# Designing a minibinder against VirB7

The target is the type IV secretion system putative lipoprotein VirB7 from a Cyclobacteriaceae bacterium.

Target sequence: MRKIFLFFMATILLAACSSTQKTTTAKKAPTPEGQWEYSITDTPEGNFSGIMTVSKNGENYTASLNANGNDLPFESFNWNEDEKKATGELYYSGTSVQFQAAMNEDQMEGGLAAMGMVFPFKAMRKK

Starting binder sequence: ESPADRFLKRFKKLAKEKGLEGYTPMAFLELDGTIVILVIRNGKYYKLRIENDSDDPNVYDEEEVEKKILEFIDEILQ

Computed backbone of the complex, before any changes:
């Protein structure tokens, strides 16, 4: 599992994920849209950090996790306004990774779940 | 309603009855039927694992799940 997680970090390459042209103007709003400095902790391979970018395209959200210049796009990113909770899914080596995080002001806290493990996720809105 | 959503609702109800406040809860359902209830409180992470040993991914031992949830709340309150 540790080596697979490292390959995940090293092999996350998707030609379409470098699309910086989709960056929308960030607003000071109670939505998850914008850039976030994230960390993932307590993994078998240590801690990871980078930038999460969340964009609104019409009525839908898109998002990606960036680490060391490599983007991992979410397959889905959904926002529940009533609960202030983001949910999503991404794939790594054919394995589903579930994402959930609650937003409170300029913070997100939650987790990434894969293969029976749940890793803490924390983020601060990049200002 | 998924089993993860149902057990998360049960957690919230029991937590209220036991006076647990100031937490952020969420639940994850894995493909093998394992459910993880994640609770964040005062910057600390608490996890409860609920496994499904049956052949039906929607059938759990409800009495055992409730017992595990109550023990989990007690752990968080400690």
């Amino acid at each position: 599992m540790r080596k697979i997680f490292l390959f995940f970090m090293a092999t996350i390459l998707l030609a379409a994920c470098s699309s910086t042209q989709k960056t929308t103007t960030a607003k000071k709003a109670p939505t998850p849209e914008g850039q976030w400095e994230y960390s993932i902790t307590d993994t078998p391979e240590g801690n990871f950090s980078g930038i999460m970018t969340v964009s609104k395209n019409g009525e839908n959200y898109t998002a990606s996790l960036n680490a060391n210049g490599n983007d991992l796009p979410f397959e889905s990113f959904n926002w529940n306004e009533d609960e202030k909770k983001a949910t999503g899914e991404l794939y790594y080596s054919g394995t589903s990774v579930q994402f959930q995080a609650a937003m409170n002001e300029d913070q997100m806290e939650g987790g990434l779940a894969a293969m029976g493990m749940v890793f803490p996720f924390k983020a601060m809105r990049k200002k | 309603e998924s089993p993860a959503d149902r057990f998360l609702k049960r957690f919230k109800k029991l937590a209220k009855e036991k006076g647990l406040e100031g937490y952020t809860p969420m639940a994850f359902l894995e493909l093998d039927g394992t459910i993880v209830i994640l609770v964040i409180r005062n910057g600390k992470y608490y996890k409860l694992r609920i496994e499904n040993d049956s052949d039906d991914p929607n059938v759990y031992d409800e009495e055992e799940v409730e017992k595990k949830i109550l023990e989990f709340i007690d752990e968080i309150l400690q």

Every structure and every effect on binding described here is predicted by computation rather than measured.

## Trial 1: Phe28→Tyr

Problem: What does adding a hydroxyl, Phe28→Tyr, do in the binder's first strand?

Solution: The variant scores far below the starting design, which remains the template, the best design so far. Phe28 lies against target Gln98, Gln100, Gly111, Ala113 and Val118, whereas the tyrosine version cannot be placed reliably. The site may lack room for the hydroxyl.

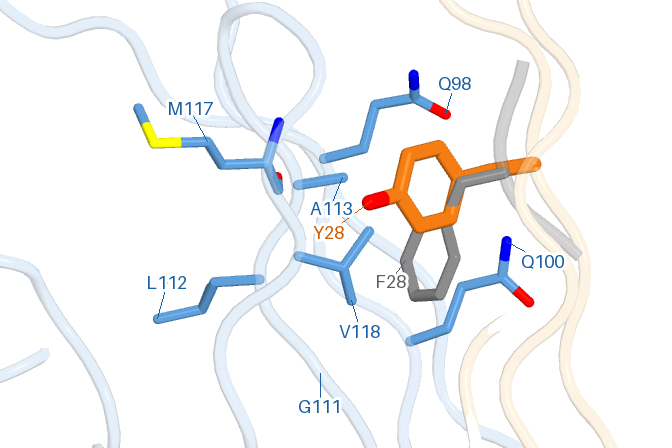
Phe28→Tyr overlaid on the earlier pose, with the old side chain gray, the new one orange and target residues, including Gln98, Gln100 and Val118, blue. Only one of the repeated predictions is pictured each time, with dashes for its possible hydrogen bonds; the description keeps to bonds found in a majority of the models.

## Trial 2: Asp53→Lys

Problem: Does reversing a charge in a binder loop, Asp53→Lys, matter?

Solution: It scores about level with the template, so Asp53 stays. Neither side chain makes lasting contact with the target, which probably explains the indifference.

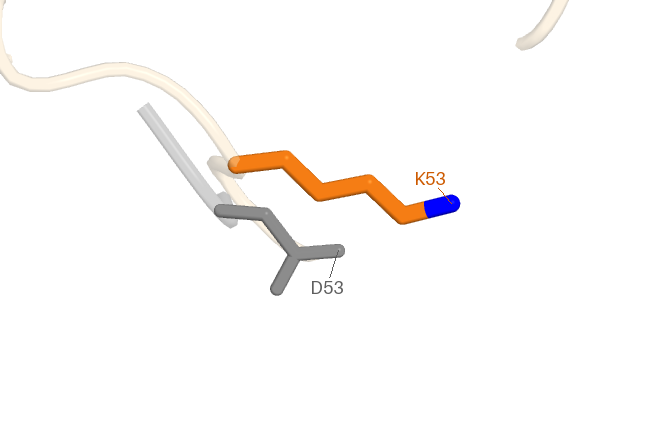
Asp53→Lys, with no target residue near enough to show.

## Trial 3: Ala27→Met/Phe28→Ile

Problem: How does the first strand respond to Ala27→Met/Phe28→Ile?

Solution: The pair is predicted to destabilize the complex greatly and is dropped. In the template, the backbone of binder Ala27 hydrogen-bonds to target Gln100, beside the binder's Phe28 ring. The variant has no dependable binding geometry. Branched isoleucine may be a poor replacement for a flat ring, but either substitution could be responsible.

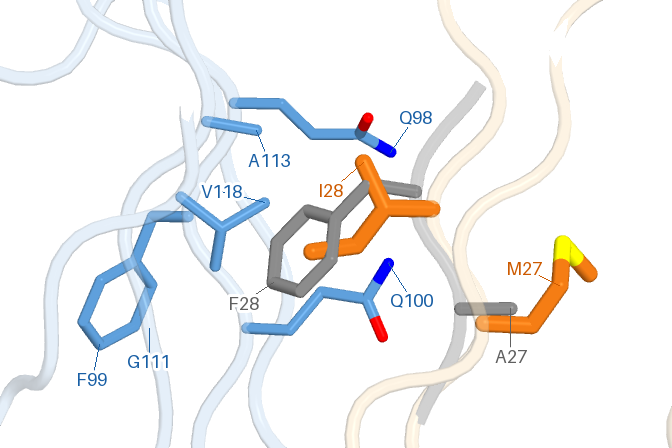
Ala27→Met/Phe28→Ile beside target Gln98, Phe99, Gln100 and Val118.

## Trial 4: Val36→Ile/Ile40→Ser

Problem: What follows from Val36→Ile/Ile40→Ser in the second strand?

Solution: This design scores below the template and is set aside. Binder Ile36 extends valine's contact with target Val118 to Gly116 and Met117, while Ser40 replaces packing on target Glu109 with a hydrogen bond. Among other shifts, binder Tyr45 loses its hydrogen bonds to the target backbone at Gly110 and Phe121, which may outweigh the gains.

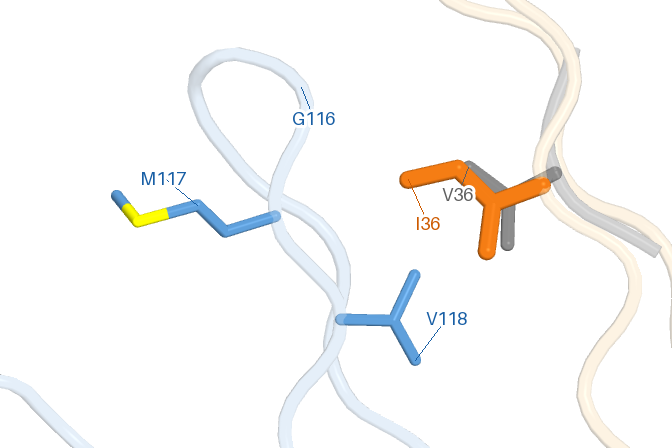
Val36→Ile with target Gly116, Met117 and Val118.

## Trial 5: Ala27→Leu

Problem: What is the effect of a larger side chain, Ala27→Leu?

Solution: Leucine is predicted to destabilize the complex, so alanine stays. Ala27 meets target Gln100 through its backbone, and the leucine variant yields no trustworthy placement. Extra bulk might disturb the strand's fit, consistent with the methionine in trial 3, though the contacts do not show how.

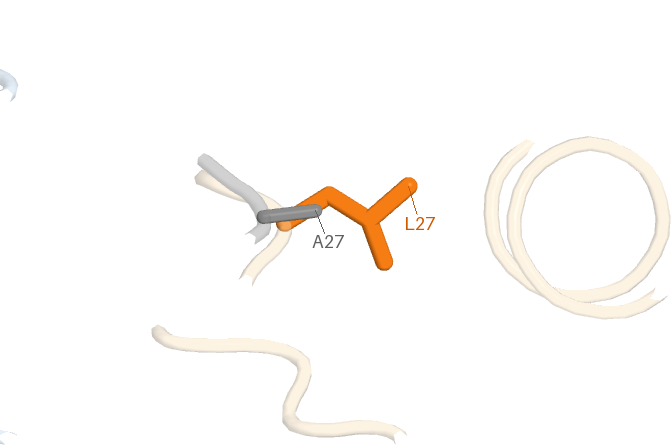
Ala27→Leu, with no target residue within drawing range.

## Trial 6: Met26→Tyr/Glu30→Gly

Problem: How does Met26→Tyr/Glu30→Gly, enlarging one first-strand residue and shrinking another, fare?

Solution: It scores below the template, which is unchanged. Tyr26 keeps methionine's contacts with target Gln100 and Gly110, adds Lys85 and Ala101, and hydrogen-bonds to the backbone of Ala102 and Glu109. Binder Gly30, however, gives up packing on target Gly116 and only grazes Gln98. Glycine tends to loosen strands and may be the costly half, but the pair leaves that open.

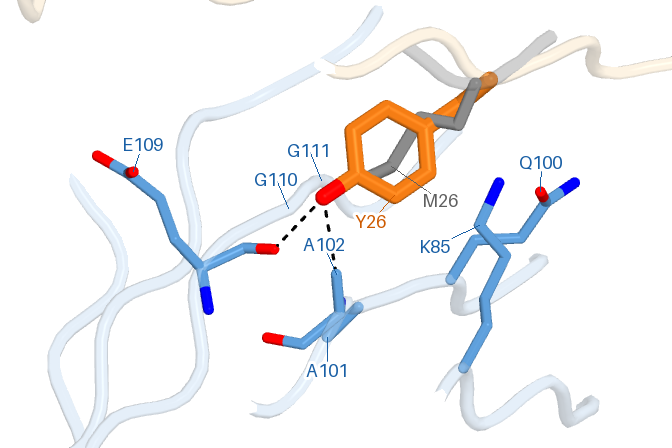
Met26→Tyr among target Lys85, Gln100, Ala102 and Glu109.

## Trial 7: Tyr45→Ile

Problem: What happens with Tyr45→Ile in the third strand?

Solution: A large destabilization is predicted, and the template keeps tyrosine. Tyr45 rests on target Pro120 and Lys122 and hydrogen-bonds to the backbone of Gly110 and Phe121. With isoleucine, the binder's placement becomes uncertain, plausibly because both the broad ring and its hydroxyl are gone.

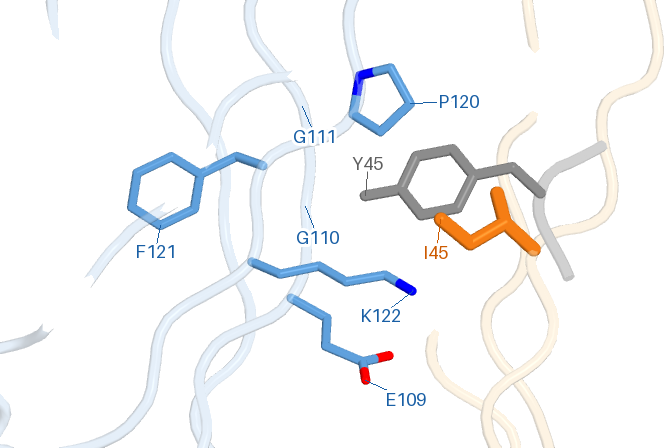
Tyr45→Ile near target Gly110, Pro120, Phe121 and Lys122.

## Trial 8: Arg49→Phe

Problem: What comes of trading a charge for a ring in the third strand, Arg49→Phe?

Solution: The variant scores above the template and replaces it. Arg49 hydrogen-bonds to the backbone of target Gly116, whereas Phe49 only brushes that residue. The contacts do not explain the gain.

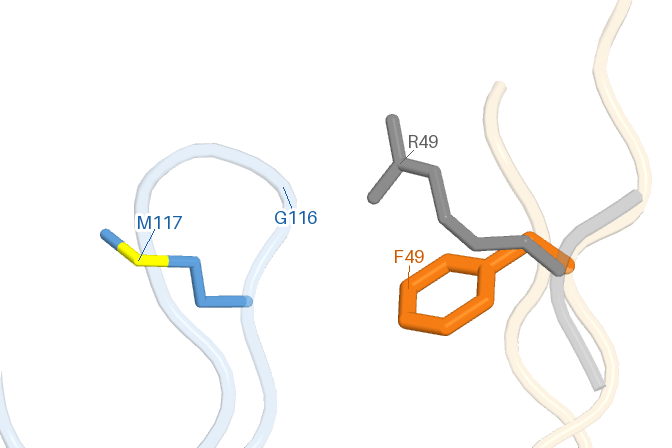
Arg49→Phe next to target Gly116 and Met117.

## Trial 9: Val36→Ile

Problem: How does Val36→Ile behave on its own?

Solution: It is predicted to stabilize the complex and joins the template. Ile36 keeps the contact with target Val118 and also reaches Gly116, while binder Glu30 gains hydrogen bonds to target Gln98 and the Met115 backbone. One extra carbon seems to fill the space better. This casts suspicion on Ser40 in trial 4, although the template has changed since then.

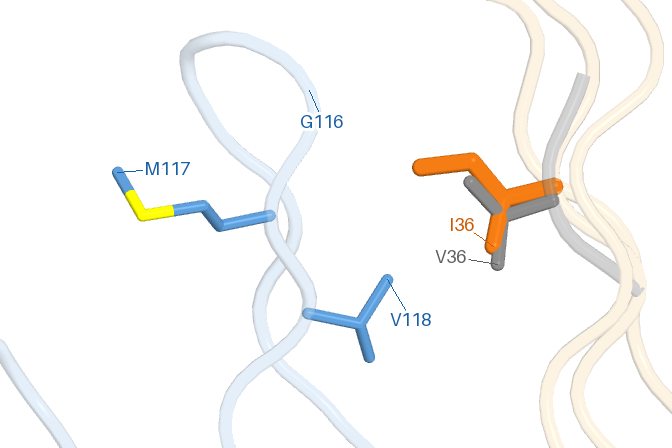
Val36→Ile facing target Gly116, Met117 and Val118.

## Trial 10: Leu38→Tyr/Phe49→Tyr

Problem: What do tyrosines in the second and third strands, Leu38→Tyr/Phe49→Tyr, change?

Solution: The design scores much like the template and is not adopted. Where the old residues make only glancing contact, Tyr38 packs against target Gly110 and Val118 and hydrogen-bonds to the Gly110 backbone, and Tyr49 bonds to the backbone of target Gly116. But binder Tyr45 and Glu30 lose their own bonds to the target backbone, so gains and losses may cancel.

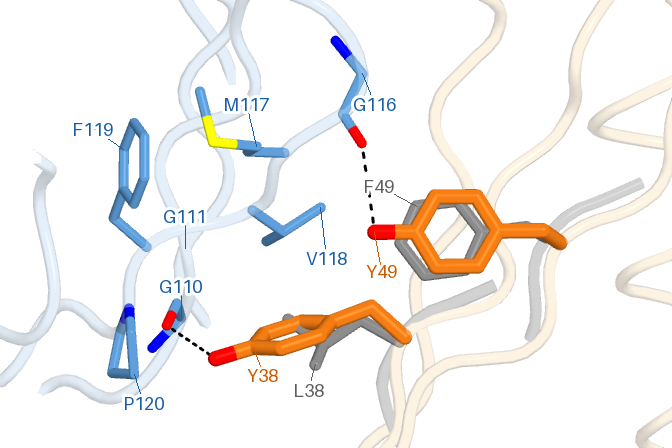
Leu38→Tyr/Phe49→Tyr with target Gly110, Gly116 and Val118.

## Trial 11: Lys47→Glu

Problem: Does a third-strand charge reversal, Lys47→Glu, make a difference?

Solution: Predicted stability is essentially unchanged, and Lys47 stays. In this template the lysine only skims target Val118, as does the glutamate, suggesting that charge here matters little.

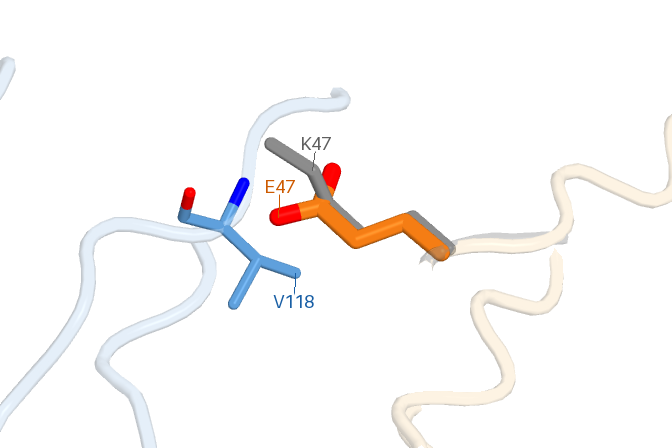
Lys47→Glu beside target Val118.

## Trial 12: Glu30→Arg

Problem: What about a charge reversal in the first strand, Glu30→Arg?

Solution: Arginine scores far below the template and is discarded. Glu30's hydrogen bonds to target Gln98 and the Met115 backbone give way to packing on Gly116, and binder Ile36 loses its own contact with that glycine. The long, positive side chain may crowd this corner while being unable to accept hydrogen bonds as glutamate does.

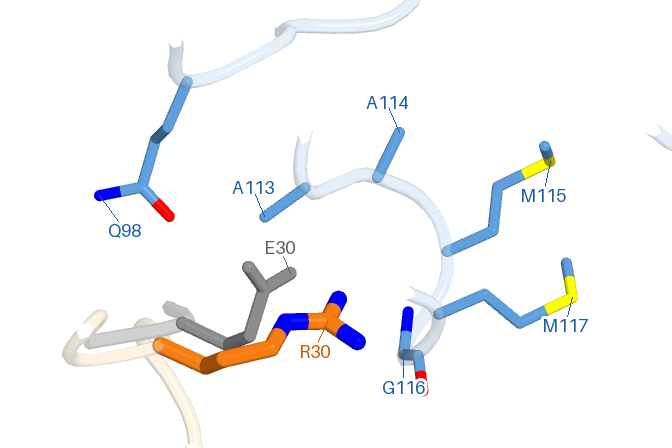
Glu30→Arg near target Gln98, Met115 and Gly116.

## Trial 13: Met26→Phe/Leu31→Lys

Problem: Where does Met26→Phe/Leu31→Lys, in the first strand and the following loop, lead?

Solution: The pair is predicted to stabilize the complex and is carried forward. Phe26 covers target Lys85, Ala101 and Ala102 as well as methionine's partners, Gln100 and Gly110. Binder Leu31 has no stable contact, and Lys31 scarcely reaches target Ser96. Elsewhere, binder Leu38 gains packing on target Val118, and binder Glu30 loses its bond to target Met115. The ring's wider footprint is a plausible cause, but it is not tested alone.

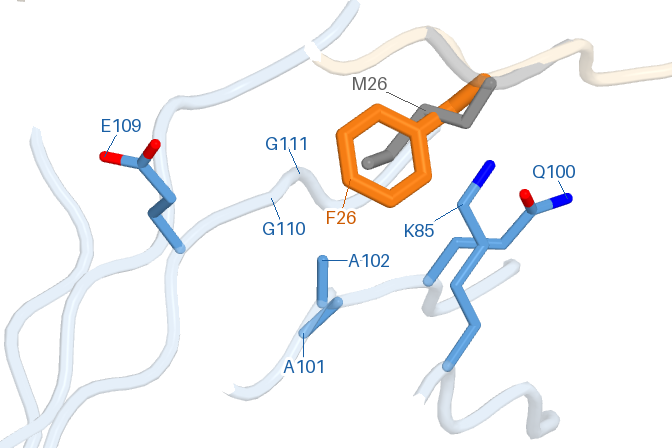
Met26→Phe among target Lys85, Gln100, Ala101, Ala102 and Gly110.

## Trial 14: Pro25→Glu/Phe26→Thr/Phe28→Leu

Problem: How does the first strand take Pro25→Glu/Phe26→Thr/Phe28→Leu?

Solution: The result scores far below the template and is not kept. Pro25's backbone hydrogen-bonds to target Lys85, and both phenylalanines lean on target Gln100 and nearby residues. No convincing arrangement emerges for the variant. Losing both rings probably removes much of the packing, though the three effects cannot be separated.

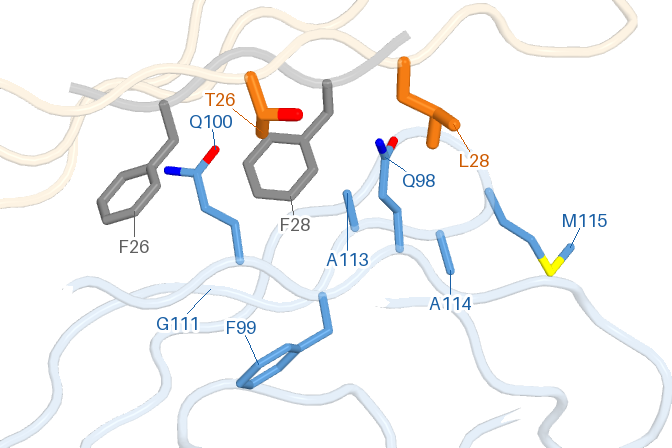
Phe26→Thr and Phe28→Leu with target Gln98, Gln100, Gly111 and Ala113.

## Trial 15: Phe26→Met/Leu29→Lys/Tyr45→Trp

Problem: What is the combined effect of Phe26→Met/Leu29→Lys/Tyr45→Trp?

Solution: Together they are predicted to destabilize the complex sharply, so the template stands. Met26 loses the contact with target Lys85, while Lys29 preserves the backbone bond to target Gln98. Trp45 lies on target Val118, Phe119 and Pro120, giving up tyrosine's contact with Lys122 and bond to Gly110. Binder Leu38 and Lys47 also lose interactions with target Val118. Tryptophan may be too bulky for tyrosine's site, but the other substitutions could contribute.

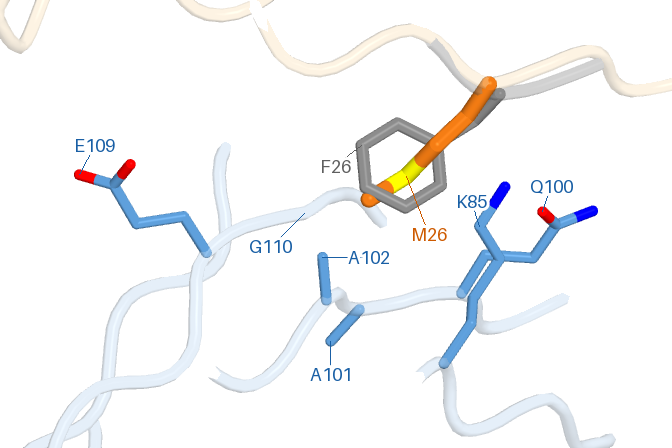
Phe26→Met near target Lys85, Gln100 and Ala102.

## Trial 16: Glu30→Met/Ile35→Val/Lys47→Pro

Problem: What does one substitution in each of three strands, Glu30→Met/Ile35→Val/Lys47→Pro, do?

Solution: This combination scores above the template and takes its place. Glu30 by now touches the target only lightly, whereas Met30 settles against target Ala113 and Gly116. Binder position 35 makes no persistent contact either way. Pro47 loses lysine's hydrogen bond to the target Val118 backbone, binder Leu38 loses its packing there, and binder Tyr45 loses its bond to target Gly110. Methionine's nonpolar fit may outweigh these losses, but its share is not isolated.

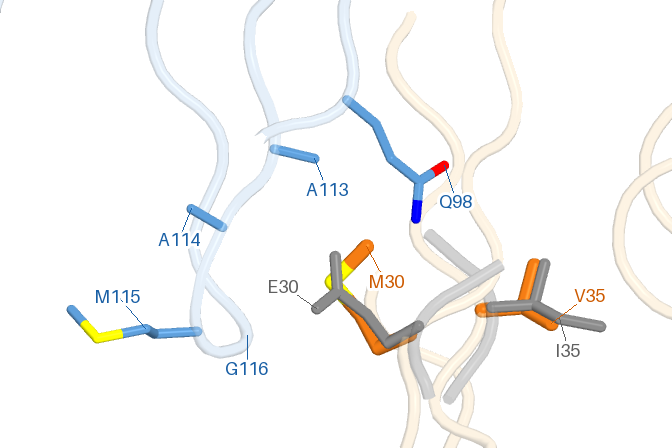
Glu30→Met and Ile35→Val with target Gln98, Ala113 and Gly116.

## Trial 17: Phe28→His

Problem: How does a different ring, Phe28→His, compare?

Solution: Histidine scores far below the template, so Phe28 stays. Phenylalanine still spans target Gln98, Gln100, Gly111, Ala113 and Val118, while the variant has no well-defined position. Together with the tyrosine, isoleucine and leucine variants, this suggests a site that prefers a flat, wholly nonpolar ring.

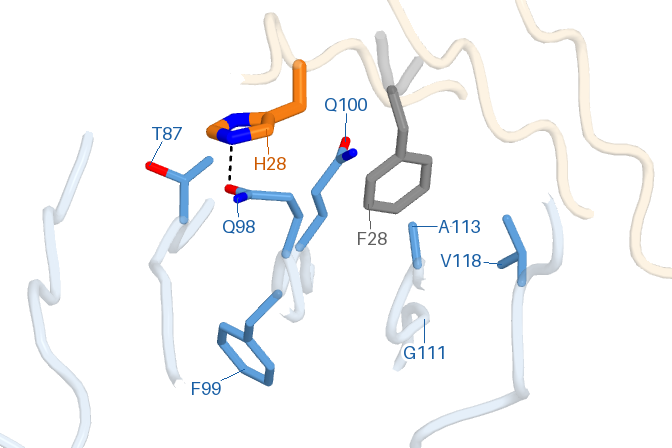
Phe28→His among target Gln98, Gln100, Gly111, Ala113 and Val118.

## The resulting design

The best design comes from trial 16 and scores far above the start, with a confidently predicted interface. It carries Met26→Phe/Glu30→Met/Leu31→Lys/Ile35→Val/Val36→Ile/Lys47→Pro/Arg49→Phe.

Final binder sequence: ESPADRFLKRFKKLAKEKGLEGYTPFAFLMKDGTVIILVIRNGKYYPLFIENDSDDPNVYDEEEVEKKILEFIDEILQ

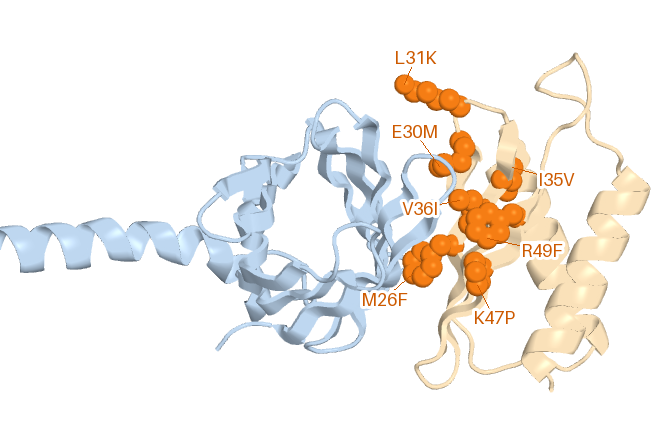
The whole final complex, with the target pale blue, the binder pale orange and side chains that differ from the start as orange spheres.

## What this target wants from a binder

The predictions favor a first strand whose backbone, at binder positions 25, 27 and 29, hydrogen-bonds to target Lys85, Gln100 and Gln98, with a small residue at 27. Aromatic side chains carry much of the modelled packing: Phe28 over target Gly111, Ala113 and Val118, Phe26 across target Lys85 and Gln100 to Ala102, and Tyr45 on target Pro120 and Lys122, with a hydrogen bond to the Phe121 backbone. The target's glycines and alanines probably leave shallow surfaces that suit rings.

Around target Ala113, Gly116 and Val118, the predictions favor nonpolar binder residues, Ile36 and Met30, although support for Met30, like that for Phe26, comes only from combined substitutions. Phenylalanine is preferred to arginine at binder position 49 for reasons the contacts leave unclear, and charge reversal at 47 or 53 makes little difference.

The predictions argue against replacing binder Phe28, even with similar rings, and against exchanging Tyr45, enlarging Ala27 or placing arginine at 30. Nor do they reliably reward new hydrogen bonds when existing contacts are lost in the exchange.